Design review of a minibinder against a Urinicoccus metallopeptidase family protein

A phenylalanine in a loop marked one end of the site on the target, a metallopeptidase family protein from Urinicoccus. From there the site ran across a beta strand to a helix bearing both acidic and hydrophobic side chains.

The target sequence, possibly a single domain of the protein, was: MFTIEEVQELLDEAALRLPQGIFDGLTGGVILSEEEVYHPEDLNHDLLIMGQYQVDSFGSRIVIYYGSLMKVYGNESRGFLYQEVEKLLHHELRHHIERLAGVNDLAEEDAVFLEGYRKGHHE

The starting design, a 76-residue minibinder, was: MKENYVVFLIQIGKNGDRIRLRFRVLNPDGTKEVTDPAEKTEEEVKRIREEARRYIKEGDLSASELFEKLKRLLEQ

All structures and outcomes were computed, with binding judged by the quality of the predicted interface and never tested by experiment.

In the starting model, the binder's first strand paired with the target backbone from Val30 to Glu34. Its second strand lay against the target helix at Gln8, Asp12 and Leu16, while its first helix faced the target's Thr27, Phe58 and Arg61. Each candidate was made from the best design so far, called the parent.

Glu50Asp, compared with the parent, was predicted to reduce affinity for the target. The glutamate, on the binder's first helix, only grazed target Phe58, and the shorter aspartate did the same. The contacts did not explain the loss, and the starting design remained the parent.

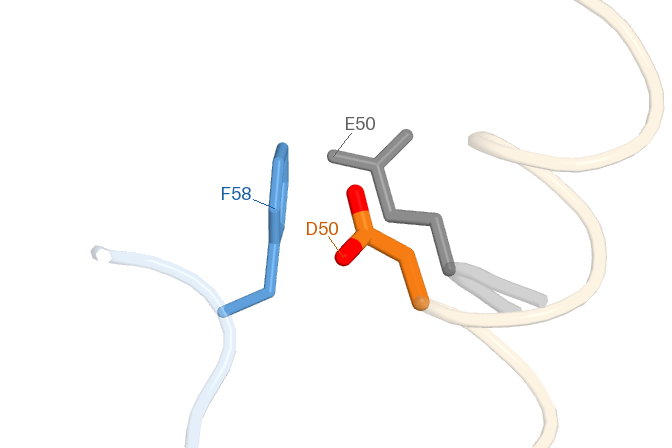
Glu50Asp beside target Phe58, with the old side chain in gray, the new one in orange and the target in blue. Throughout, dashed lines are the polar contacts of just the one model drawn; the description keeps to bonds found in a majority of the models.

My read on Arg24Lys from the modelling was a probable gain in affinity. On the binder's second strand, arginine had rested against target Gln8 and formed a salt bridge with Asp12. Lysine kept both contacts, settled against Asp12 and also bridged to target Glu9, suggesting that its compact charged tip fitted well between the acids. Elsewhere, binder Lys2 gained a salt bridge with target Asp24, and binder Pro28 met target Gln20. This candidate became the parent.

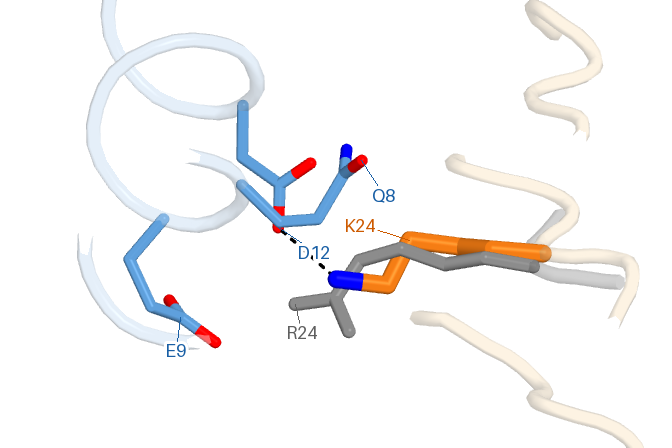
Arg24Lys with target Gln8, Glu9 and Asp12.

The short version for Leu26Tyr was much worse predicted binding. The leucine, also on the second strand, had lain against target Asp12 and Leu16. With tyrosine the binder could not be placed reliably, so there were no new contacts to examine. The larger, rigid ring may not have fitted against the target helix. Leucine stayed.

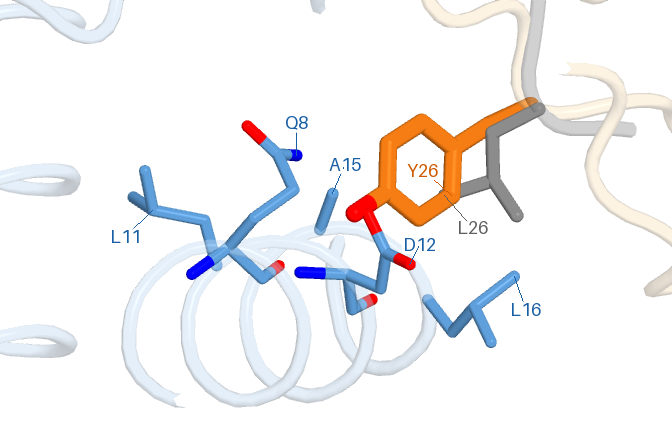
Leu26Tyr laid onto the parent's pose, with target Gln8, Leu11, Asp12, Ala15 and Leu16.

Swapped into the parent, Arg53Ser boosted modelled binding to the target. The arginine had extended from the binder's first helix to touch target Thr27 and Phe58. Serine still touched Phe58 and made a hydrogen bond to the Thr27 backbone, while binder Arg54 also came against Phe58. A small hydroxyl group perhaps let the helix sit more comfortably on these loops. The mutation was carried forward.

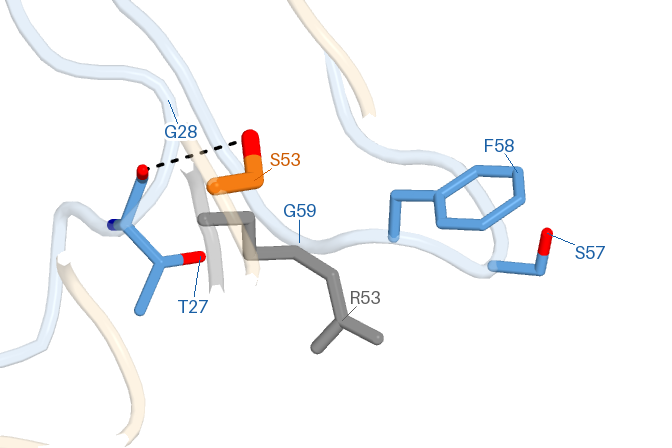
Arg53Ser among target Thr27, Gly28, Ser57, Phe58 and Gly59.

The Arg49Trp candidate's predicted affinity sank below the parent's. Arginine at this first-helix position had touched target Ile31 and sat near the like charge of target Arg61. Tryptophan removed that apparent repulsion and contacted target Gly28, Ile31 and Arg61, although binder Arg54 lost touch with Phe58. The local contacts looked favorable and did not account for the result. The mutation was dropped.

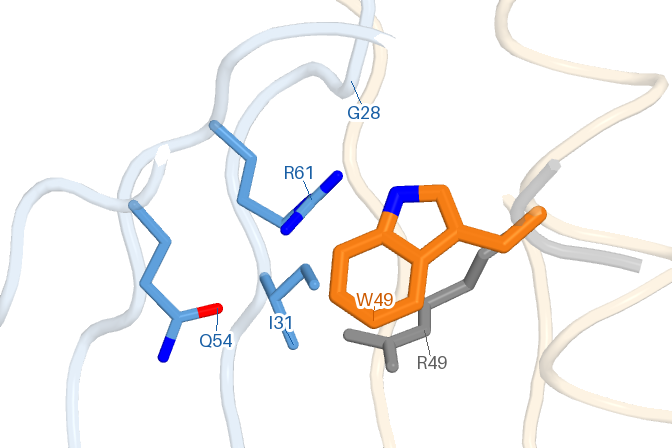
Arg49Trp with target Gly28, Ile31, Gln54 and Arg61.

With Leu9Ser, Leu26Glu and Arg54Tyr applied, binding was expected to be greatly reduced. In the parent, binder Leu9 had paired with the backbone of target Val30 and Leu32 and leaned on Ile31. Binder Leu26 had covered target Asp12 and Leu16, and binder Arg54 had touched target Phe58. No dependable complex emerged for the candidate, and this comparison could not divide the blame among the mutations. None was kept.

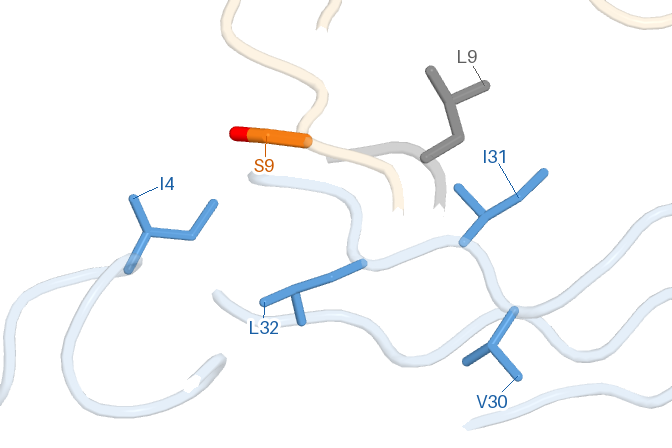
Leu9Ser superimposed on the parent's pose, with target Ile4, Val30, Ile31 and Leu32.

Leu26Glu alone, compared with the same parent, was predicted to reduce affinity sharply. Again the binder found no trustworthy position. Glutamate would have put a negative charge beside target Asp12 and deprived target Leu16 of a hydrophobic partner, a plausible reason for the loss. This mutation was enough to produce a drop like the preceding one, though that did not show its companions to be harmless. The parent stood.

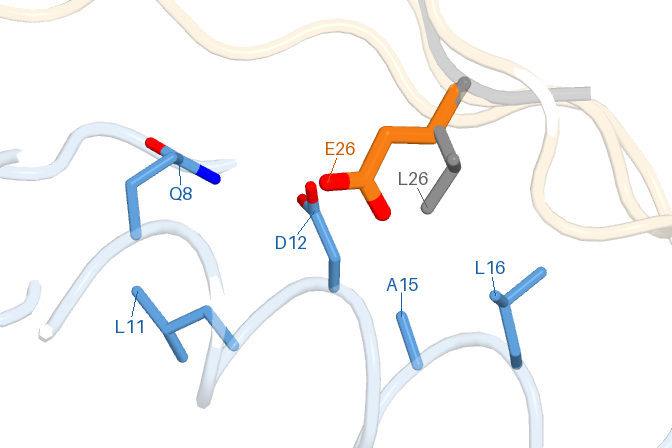
Leu26Glu laid onto the parent's pose, with target Gln8, Leu11, Asp12, Ala15 and Leu16.

I read the prediction for Phe8Leu as a probable loss in affinity. From the binder's first strand, the phenylalanine ring had reached target Gln8 and Val30. Leucine showed only a backbone hydrogen bond with Val30, and the contacts of binder Ile10 with target Ile4 and binder Arg54 with target Phe58 disappeared. The smaller side chain seemed unable to fill the space between the target's helix and strand, and phenylalanine was retained.

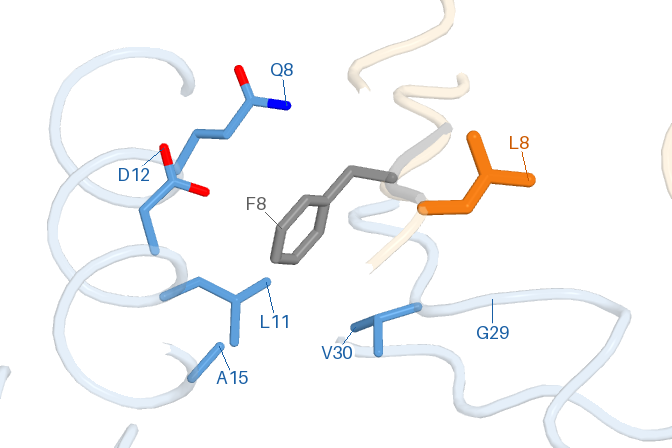
Phe8Leu with target Gln8, Leu11, Asp12, Ala15, Gly29 and Val30.

For Lys57Leu, the short version was better predicted binding. Both side chains rested on target Thr27 from the binder's first helix, and leucine may have suited the threonine's methyl group. The contact changes lay elsewhere. Binder Asn4 gained hydrogen bonds to target Gln20 and the Gly21 backbone, and binder Ser53 settled against Thr27, while binder Arg54 left target Phe58. This candidate became the parent.

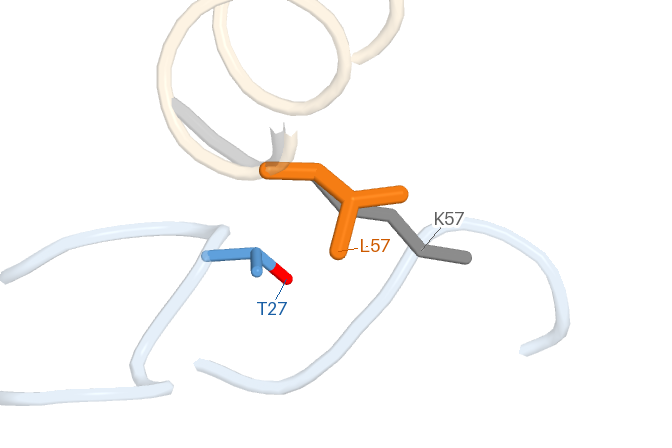
Lys57Leu beside target Thr27.

Introduced into that parent, Arg49Ile severely impaired computed binding. The arginine's only notable interaction had been its proximity to target Arg61, and isoleucine merely brushed target Gly28, Ile31 and Arg61. Farther away, binder Asn4 lost its new hydrogen bonds and binder Ile10 lost target Ile4, which hinted at a shift in how the whole binder sat. Arginine stayed.

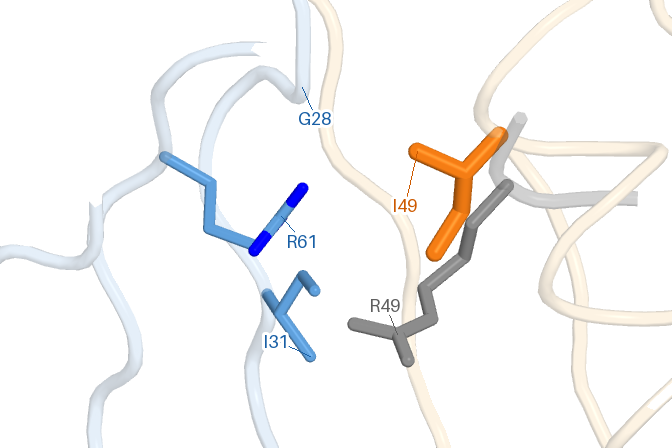
Arg49Ile with target Gly28, Ile31 and Arg61.

For the candidate combining Val6Gly, Ile56Val and Leu57Asn, predicted affinity fell far below the parent's. Valine on the binder's first strand had touched target Phe23, whereas glycine made no lasting contact. Both helix positions still met target Thr27, but binder Asn4 lost its hydrogen bonds and binder Phe8 lost target Leu11. Glycine could have removed a hydrophobic anchor and loosened the strand, although its effect was not isolated. The set was discarded.

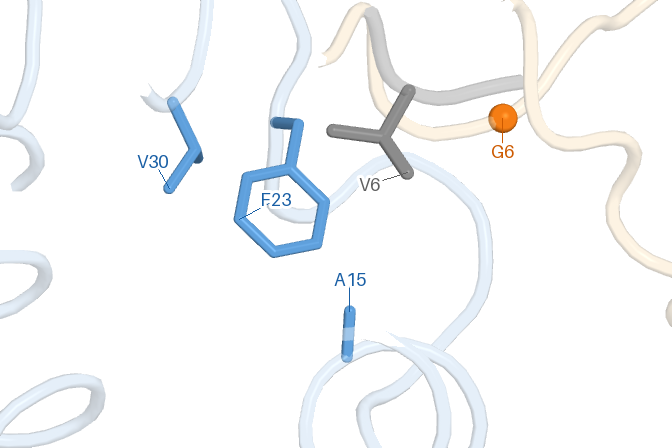
Val6Gly with target Ala15, Phe23 and Val30.

With Lys32Glu applied, binding was predicted to be roughly maintained. Lysine on the binder's third strand had formed a salt bridge with target Asp12, and glutamate put a like charge there instead. That the reversal mattered so little suggested a peripheral bridge, perhaps well screened by water. The parent kept its lysine.

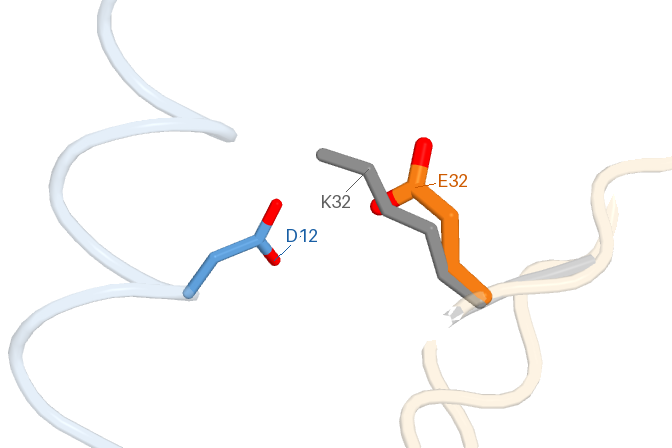
Lys32Glu beside target Asp12.

Gln11Thr, set against the parent, was predicted to lower affinity. Glutamine on the binder's first strand had lain across target Ile31 and Ser33. Threonine preserved the backbone pairing with target Leu32 and Glu34 and added a hydrogen bond to the Glu34 backbone, but gave up Ile31 and Ser33. Binder Arg49 came against target Ile31 and Arg61, while binder Ser53 eased away from target Thr27. The extra bond apparently did not repay the lost reach, and the mutation was not kept.

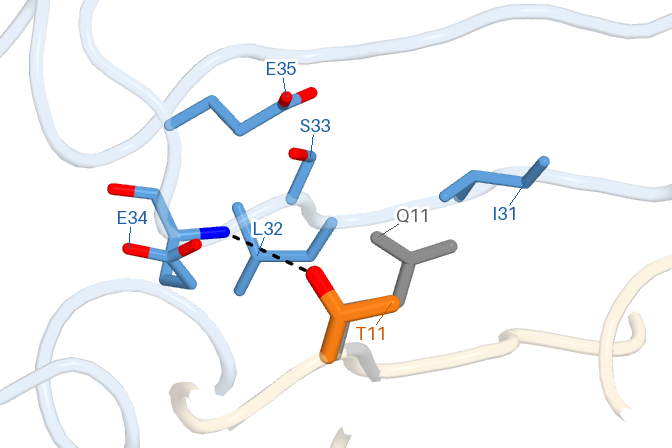
Gln11Thr along target Ile31, Leu32, Ser33, Glu34 and Glu35.

My read on Ile10Val, Glu50Ala and Ile56Leu together was a probable loss in modelled affinity. On the binder's first strand, valine kept isoleucine's contacts with target Ile4 and Leu32 but no longer reached Gln8. On the helix, alanine still touched target Phe58 and leucine still touched Thr27. Binder Arg49 gained contact with target Ile31 and Arg61, but binder Asn4 lost its bond to target Gly21, and binder Lys24 no longer pressed against target Asp12. No single mutation could be held responsible, and the parent was unchanged.

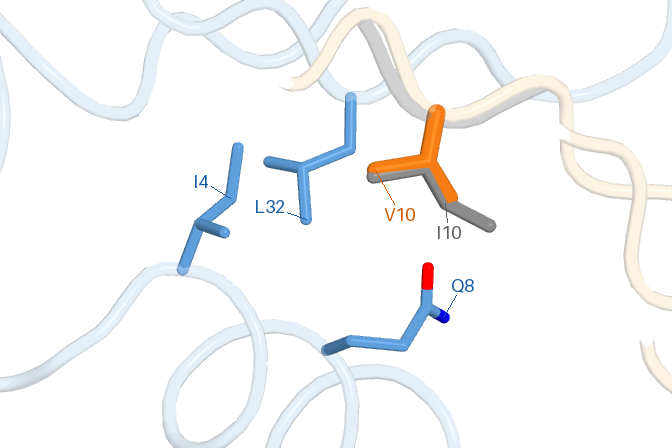
Ile10Val with target Ile4, Gln8 and Leu32.

In short, Gly13Ala, Glu50Gln and Ser53Asp gave much worse predicted binding. Binder position 13, on the first strand, still only skimmed target Glu34, and position 50 still met target Phe58. Aspartate exchanged serine's contact with target Thr27, including the hydrogen bond to its backbone, for a salt bridge with target Arg61. That may have been a poor trade, but it was not tested alone. These mutations were left behind.

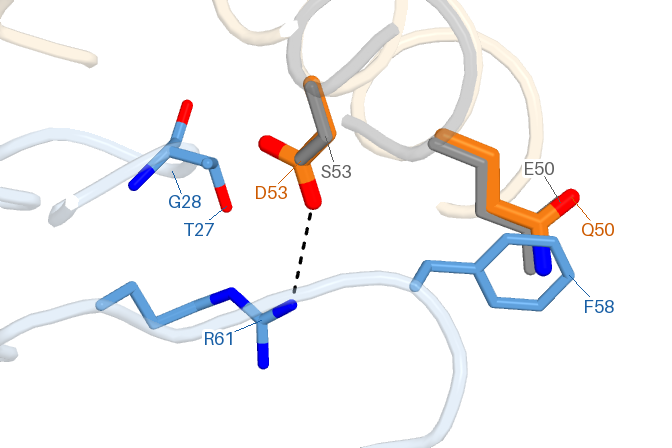
Ser53Asp and Glu50Gln with target Thr27, Gly28, Phe58 and Arg61.

Placed in the parent, Arg49Phe strongly impaired predicted binding. Like tryptophan, phenylalanine removed the positive charge near target Arg61 and lay against target Gly28, Ile31 and Arg61. Once more the contacts offered no explanation. Aromatic and branched hydrophobic replacements had both fared worse than the awkward-looking arginine, which stayed.

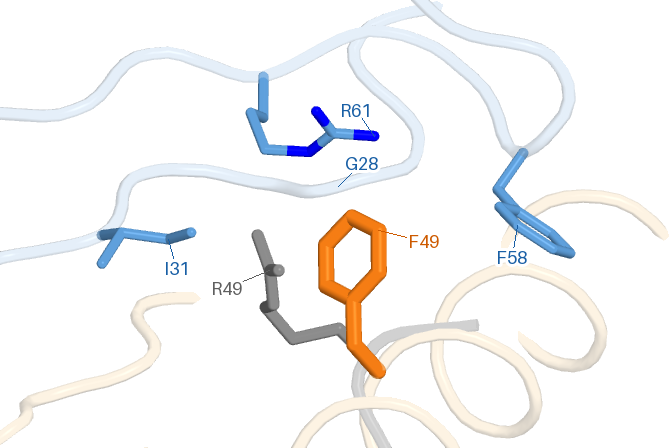
Arg49Phe with target Gly28, Ile31, Phe58 and Arg61.

For the candidate carrying Val6Ile, Gln11Arg and Leu57Lys, computed affinity rose above the parent's. Isoleucine kept valine's contact with target Phe23 and extended to Ala15. Arginine preserved the backbone pairing and the contact with target Ser33, giving up Ile31 but forming a salt bridge with Glu35. The restored lysine still rested on target Thr27. Binder Asn4 lost its bond to target Gly21, and binder Phe8 and Ser53 lost close packing against target Leu11 and Thr27, respectively. The new strand contacts plausibly outweighed these losses, though no mutation could be credited alone. The whole set was carried forward.

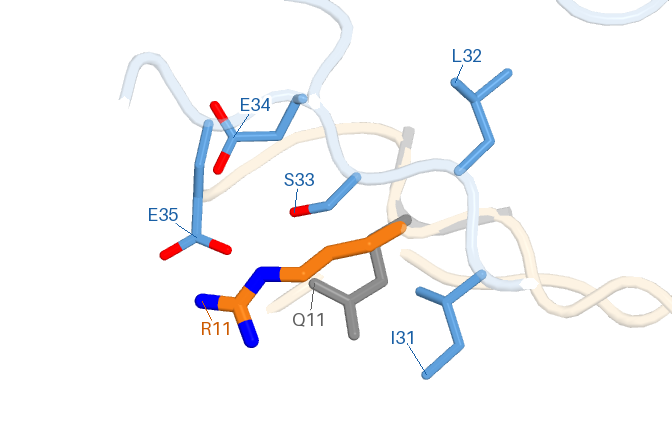
Gln11Arg along target Ile31, Leu32, Ser33, Glu34 and Glu35.

With Gly13Arg, Leu26Lys and Glu50Met applied, binding was expected to be much weaker. Binder Arg13 made a hydrogen bond through its backbone to target Glu34, which glycine had only skimmed. Lysine retained leucine's contacts with target Asp12 and Leu16, and methionine stayed on target Phe58. Binder Ser53 gained a bond to the Phe58 backbone, but binder Phe8 lost target Gln8 and binder Pro28 lost target Gln20. The result fitted a preference for leucine at position 26, although the other mutations may have contributed. The candidate was set aside.

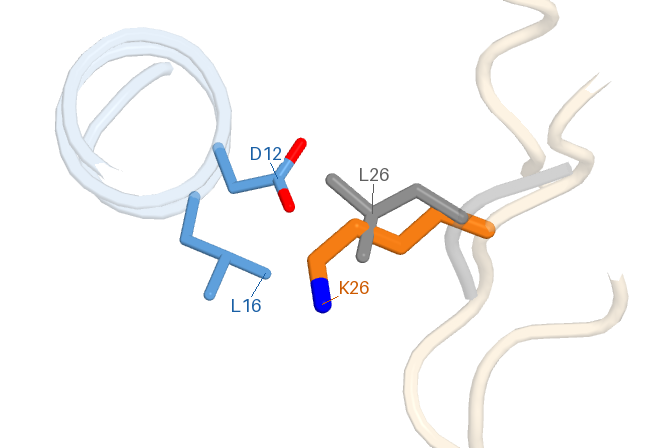
Leu26Lys with target Asp12 and Leu16.

The best design overall carried Val6Ile, Gln11Arg, Arg24Lys and Arg53Ser, with position 57 back at its original lysine. It had a confidently modelled interface and was predicted to bind far better than the starting design.

Its sequence was: MKENYIVFLIRIGKNGDRIRLRFKVLNPDGTKEVTDPAEKTEEEVKRIREEASRYIKEGDLSASELFEKLKRLLEQ

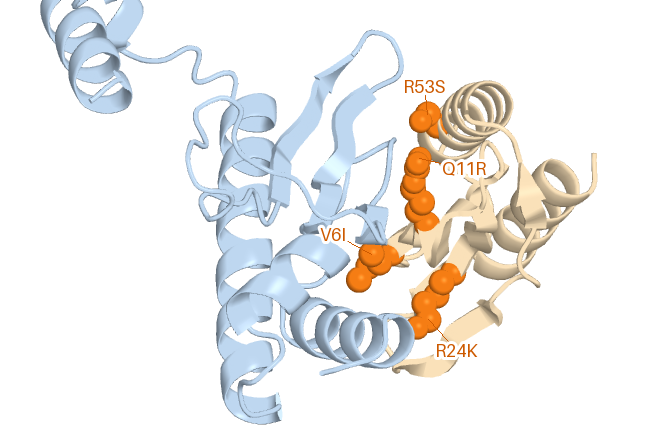
The final complex, with the target in pale blue, the binder in pale orange and the side chains that differ from the start as orange spheres.

The predictions favored a binder whose first strand paired, through positions 7, 9 and 11, with the backbone of target Val30, Leu32 and Glu34. That strand did best with substantial hydrophobic side chains at Ile6, Phe8, Leu9 and Ile10, though only Phe8 was tested alone. At binder position 11, a long polar side chain was preferred to threonine, and arginine could reach target Glu35. Against the target helix, the models favored binder Lys24 near the acidic residues and a medium-sized aliphatic side chain, Leu26, over target Asp12 and Leu16. On the binder's helix they favored a small hydrogen-bonding serine at 53 and arginine at 49, while both leucine and lysine appeared at 57 in improved designs.

The predictions argued against aromatic or charged replacements for binder Leu26, hydrophobic replacements for Arg49, smaller side chains along the pairing strand, and aspartate at 50 or, less certainly, 53. Charge at binder position 32 made little difference. An added contact or the removal of an apparent repulsion was not in itself a reliable sign of better predicted binding.